# A minibinder interface on a protein adenylyltransferase

The surface covered by the binder on its target, a protein adenylyltransferase, comprised a partly hydrophobic helix, a neighbouring strand and loops bearing acidic and aromatic side chains. The binder, an 82-residue miniprotein, met it mainly through two helices.

Target sequence: MKKDEKIRSLKEILSHRNEIISIAKSHGADNIRIFGSFVRGEQTEDSDLDILADIDASRNLLDQVALIRELEDFLQIKIDIVEPECLHWYIKDKILHEAISL

Starting binder sequence: GKTEEERESYNYVIGKNEVALAEVKAGTLSKKDLKYLKELYRKIKRRMFDYPSENANDPEYIAKKARILSLIDQTIEAIDAQ

Predicted structure:
């Protein structure tokens, strides 16, 4: 039912920071930051939680998929993960300036 | 400088996509992982569309973007063939 979907707040997400960081580290991700609609206060019921993370260079997209899946299971919200290094060729300063560290 | 940093970023992205394609072709991934990988790729393609580079008319940038999109499309095709 759509009534069970709630608009999640940044403060609520940050209350889980220790678990988010622990899950991320188990998948080789560190320096976890949040950007996008949640940071701008523009999120809706359907918004992804946009995460910026430094991922160990030995890890691959399948490690990223596994991290997304575990975070979605834990938080019950859709997760998008972006590496800063991937931003150099198509996304610039806007994301880097708005991002908030966990 | 900046050009070297951009080349290193491109090579990093290419390498990650090449590994993903190889893993899909190896047939070792669960159906759930394949679904999530397709969803991840749809988000990546959307970001490339929604946040165009200020260098969008640069032939080198166009070629790099096309190369990455080709790898993504090959990977999605390989997933669909499973």
């Amino acid at each position: 039912m759509k009534k069970d979907e709630k608009i999640r707040s940044l403060k609520e997400i940050l209350s889980h920071r220790n678990e988010i960081i622990s899950i991320a580290k188990s998948h080789g991700a560190d320096n976890i930051r949040i950007f996008g609609s949640f940071v701008r206060g523009e999120q809706t019921e359907d918004s992804d939680l946009d995460i910026l993370a430094d991922i160990d260079a030995s890890r691959n997209l399948l490690d990223q998929v596994a991290l997304i899946r575990e975070l979605e299971d834990f938080l019950q919200i859709k997760i998008d993960i972006v590496e800063p290094e991937c931003l150099h060729w198509y996304i610039k300063d806007k994301i880097l300036h708005e991002a908030i560290s966990l | 400088g900046k050009t070297e940093e951009e080349r290193e970023s491109y090579n990093y992205v290419i390498g990650k996509n090449e590994v993903a394609l190889a893993e899909v072709k190896a047939g070792t991934l669960s159906k759930k992982d394949l679904k999530y990988l397709k969803e991840l790729y749809r988000k990546i393609k959307r970001r490339m569309f929604d946040y165009p580079s200020e260098n969008a008319n640069d032939p080198e940038y166009i070629a790099k973007k096309a190369r990455i999109l080709s790898l993504i499309d090959q990977t999605i095709e390989a997933i669909d063939a499973q």

Binder helix 1 lay across target residues N60 to L62 and the loop containing E83, E85 and C86. Helix 2 followed the target helix from L61 to E72 and reached the strand around D80. The structures and binding effects described here, however plausible, were computed and not measured. Each variant was made from and compared with the running best, initially the starting design.

## The target's strand and adjoining loops

Checked in silico, S9→N looked like neither a gain nor a loss. The helix 1 serine had hydrogen-bonded to the backbone of target E85, whereas asparagine only rested against that residue. The bond therefore appeared dispensable, and the starting design remained the running best.

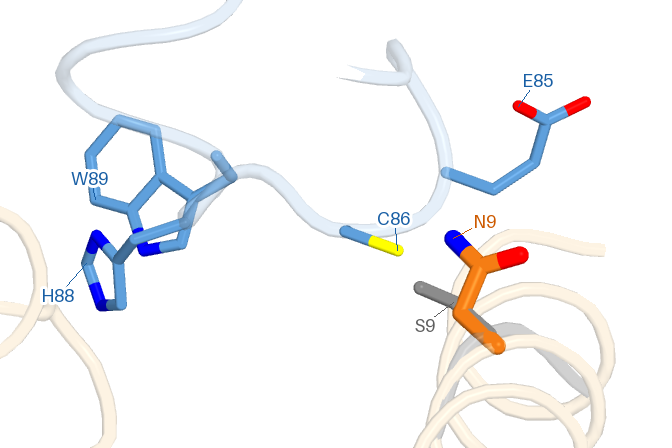
S9→N near target E85, C86, H88 and W89, with the old side chain in gray, the new one in orange and target residues in blue. Each close-up shows one of several predicted models, with close polar atoms joined by dashes; the text follows the consensus of the predictions, so the two can differ.

Bearing the R47→K replacement, the binder was predicted to bind with essentially unchanged strength. Lysine preserved the salt bridge from helix 2 to target D80, exchanged contact with V82 for F35 and L87, and formed a backbone hydrogen bond with H88. Either basic residue seemed adequate, and arginine stayed.

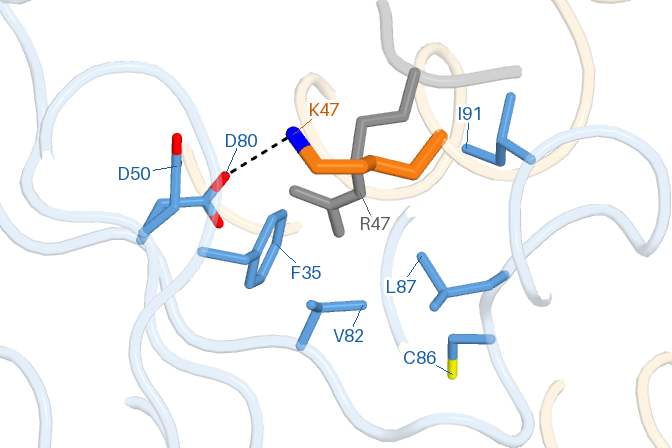
R47→K among target F35, D80, V82 and L87.

Under K16→T, modelled binding was largely unaffected. Threonine still lay against target N60 and L61 but lost the lysine's salt bridge from helix 1 to E83. New contacts elsewhere, including binder E6 with target W89, may have compensated. The replacement was not retained.

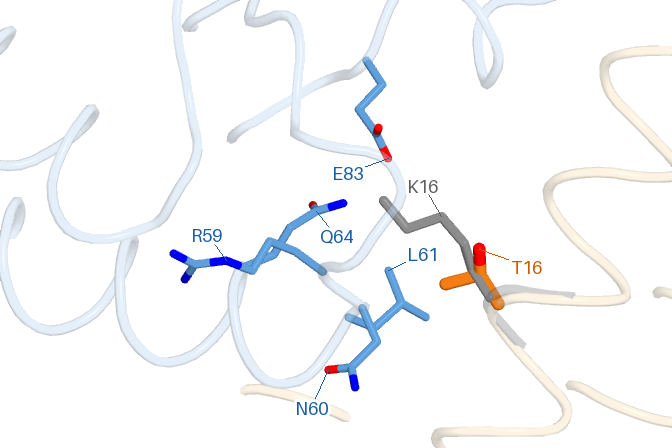
K16→T beside target N60, L61 and E83.

In the R47→L variant, the predicted interaction was preserved. Leucine gave up the salt bridge to target D80 but kept contact with V82 and reached L87, both suitable hydrophobic partners. Binder K43 meanwhile switched from target D48 to D50 and D80, perhaps standing in for the missing charge. The running best did not change.

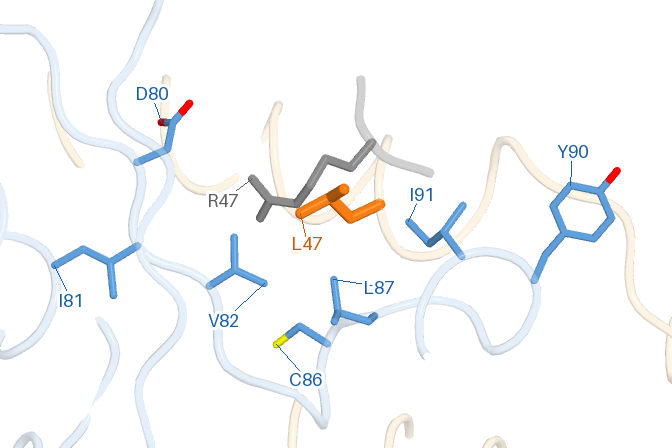
R47→L beside target D80, V82 and L87.

Relative to the running best, S53→W was expected to bind about equally well. Serine, in the loop after helix 2, had only grazed target W89, and tryptophan found no stable partner despite its size. The position appeared peripheral, and serine was kept.

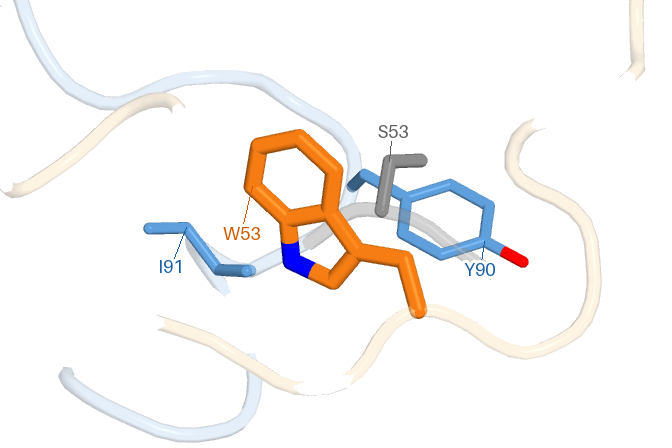
S53→W near target Y90 and I91, with the old binder superimposed on the new pose.

Evaluated in silico, S30→D/Y51→R looked like an even trade and was not adopted. In the loop before helix 2, aspartate turned a marginal contact with target R69 into a salt bridge. Beyond the helix's other end, arginine lay against target Y90, whereas tyrosine had touched I91. The replacements may each have been neutral or may have cancelled.

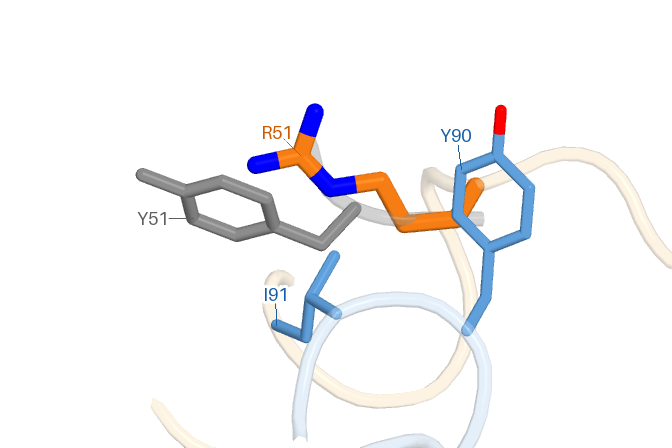
Y51→R beside target Y90 and I91.

## The target's helix and the strand beside it

With D33→P/Y51→R, the binder was predicted to bind less strongly, and the pair was set aside. Binder D33 had formed a salt bridge with target R69, and Y51 had touched target I91, but the variant could not be placed reliably. Proline was the likelier cause, since it removes the charge and can distort a helix, and Y51→R had been tolerated alongside S30→D. Neither replacement was examined alone, however.

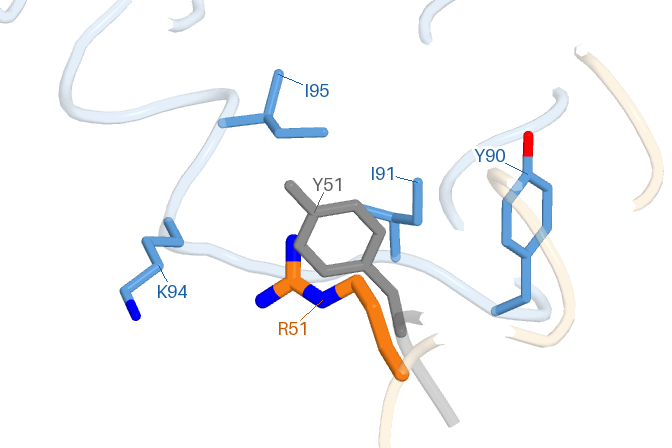
Y51→R near target Y90, I91, K94 and I95, with the variant superimposed on the earlier design's pose.

Under L37→W, predicted binding was far worse. The helix 2 leucine had rested against target V65, and no dependable arrangement emerged with tryptophan. The bulky indole probably could not fit between the closely apposed helices, and leucine was retained.

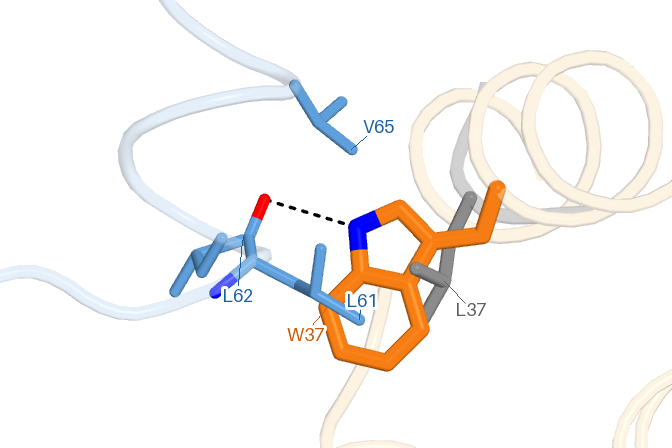
L37→W beside target L61, L62 and V65.

In the R47→E variant, the computed interaction was weakened, so arginine again stayed. The binding geometry was uncertain, but glutamate would put a negative charge where arginine had paired with target D80. Because neutral leucine had been tolerated, repulsion was a more plausible explanation than loss of the salt bridge alone.

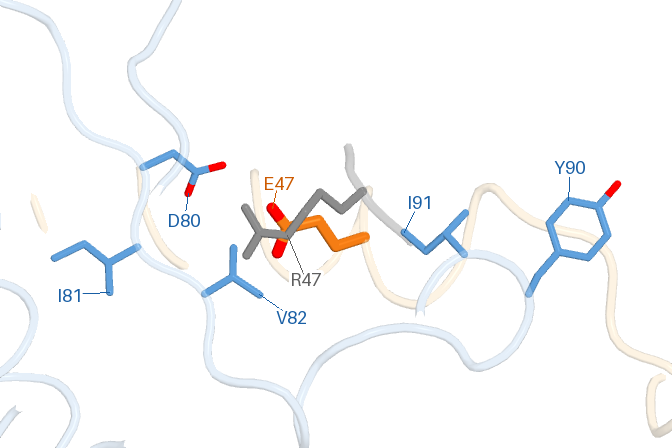
R47→E near target D80, I81 and V82.

Relative to the running best, A20→E was expected to bind far worse and was discarded. The helix 1 alanine had sat against target L61, while the variant had no well-defined placement. A larger, charged side chain would probably crowd this hydrophobic contact and be costly to remove from water.

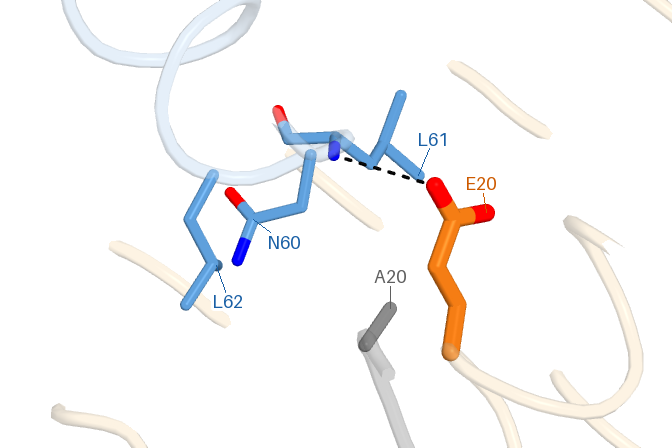
A20→E beside target N60, L61 and L62.

Checked in silico, K16→I/Y51→A looked like a large step down and was not retained. It removed both the lysine's salt bridge to target E83 and the aromatic ring that met I91, leaving no trustworthy model of the complex. Each position had tolerated another residue, so the cause could have been isoleucine's shape, alanine's small size or the two together.

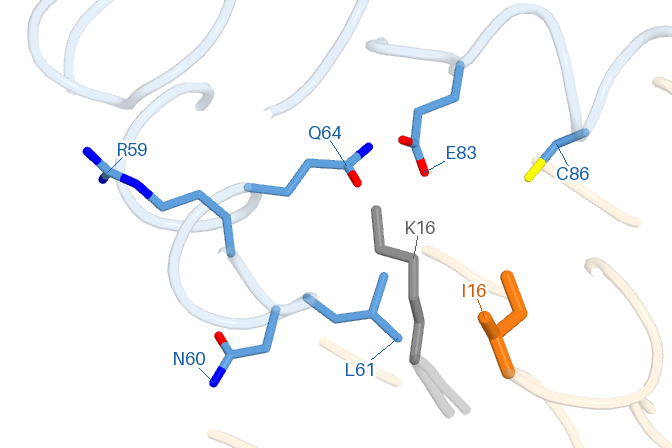
K16→I among target N60, L61, Q64 and E83.

## The two ends of binder helix 1

Bearing E23→K, the binder was predicted to bind more strongly, and this variant became the running best. Both glutamate and lysine lay against target L62, and no new salt bridge appeared, so the contacts did not explain the gain. A better overall charge match with the target's acidic groups was one possibility.

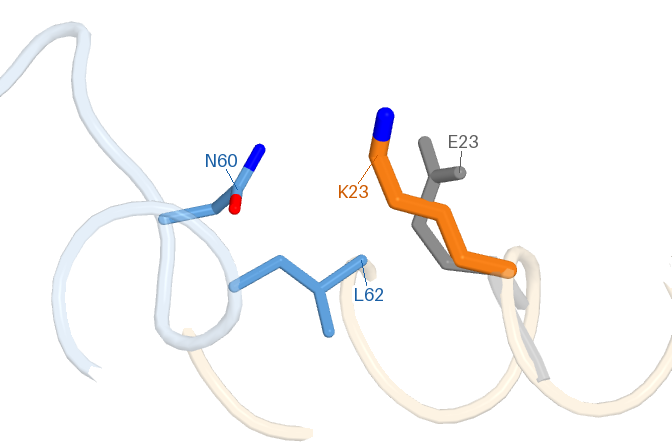
E23→K beside target N60 and L62.

Under K2→L/E6→Q, added to E23→K, modelled binding was far better, and both replacements were carried forward. These positions near the binder's N terminus touched target W89 before and after the change. Binder Y10 now joined them, V13 regained a contact with target C86 and K23 reached N60, although binder L40 and I44 lost contact with target L61. Uncharged neighbours may have suited the tryptophan ring better, but the contributions of the two replacements could not be separated.

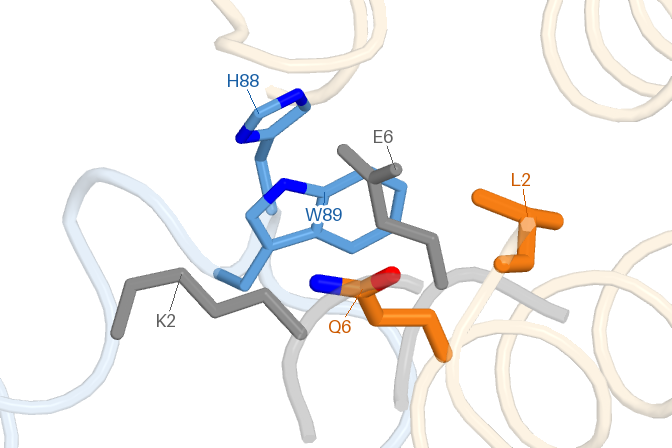
K2→L and E6→Q near target H88 and W89.

## Binder helix 2 and its neighbours

In the Y41→I variant, the predicted interaction was strengthened, making it the new running best. Tyrosine had pressed against target L61, which isoleucine scarcely reached. However, binder L40 and I44 recovered their contacts with L61, and R47 gained one with target L87, suggesting that the smaller residue let helix 2 settle more closely. Binder L2, Q6 and Y10 all lost contact with target W89, which cast doubt on that packing as the full explanation of the preceding gain.

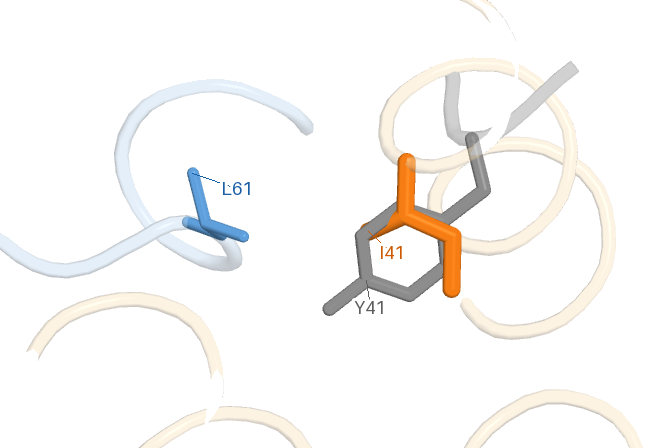
Y41→I beside target L61.

Relative to this running best, K16→Q/R47→M was predicted to bind about the same and was not adopted. The salt bridges from these positions to target E83 and D80 disappeared. Glutamine kept a hydrogen bond to the backbone of target R59 and added one to that of L61, while methionine retained only the backbone hydrogen bond with H88. Neither salt bridge appeared essential.

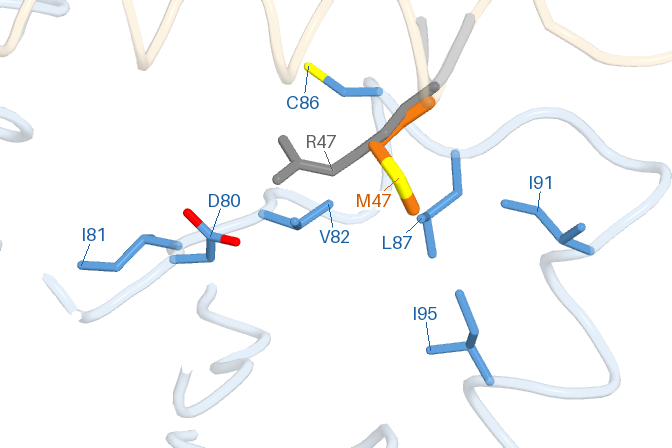
R47→M near target D80, V82 and L87.

Examined in silico, K32→E/R47→Y looked neutral and left the running best unchanged. Glutamate removed a positive charge from beside target R69 and still touched it, though without a salt bridge. Tyrosine replaced the ionic contact to target D80 with a hydrogen bond, kept V82 and L87 as partners and reached I91. These seemingly compatible contacts brought no clear net benefit.

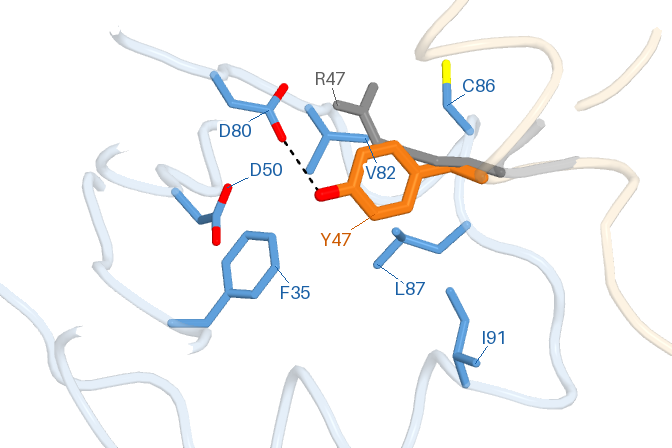
R47→Y among target D80, V82, L87 and I91.

## The interface as a whole

The best design overall carried K2→L/E6→Q/E23→K/Y41→I and was predicted to bind far better than the starting design, with a confidently modelled interface.

Final binder sequence: GLTEEQRESYNYVIGKNEVALAKVKAGTLSKKDLKYLKELIRKIKRRMFDYPSENANDPEYIAKKARILSLIDQTIEAIDAQ

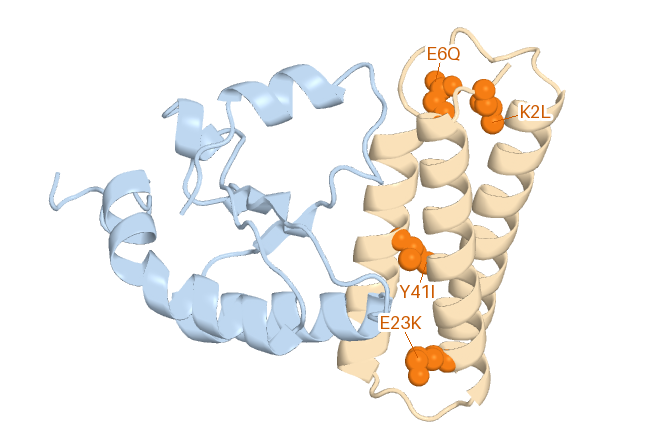
The whole final complex, with the target in pale blue, the binder in pale orange and side chains that differ from the start as orange spheres.

The predictions favored a binder that covered target L61, L62 and V65 with compact nonpolar side chains, supplied by A20, L37, L40 and I44, with isoleucine preferred to tyrosine at neighbouring position 41. Around this core, binder Y12 and Y36 combined aromatic packing with hydrogen bonds to target E83 and E72, respectively, and K43 paired with target acids, although these three were never varied. At the edges, the predictions favored lysine over glutamate at binder position 23, and the uncharged pair L2 and Q6.

Binder position 47 accepted basic, aliphatic or aromatic residues, and position 16 accepted lysine or a neutral polar residue. The choices to avoid, according to the predictions, were a large charged residue at 20, a bulky ring at 37 and an acid at 47 facing target D80. Proline at 33 and the pairing of isoleucine at 16 with alanine at 51 were also disfavored, though only on the evidence of double replacements.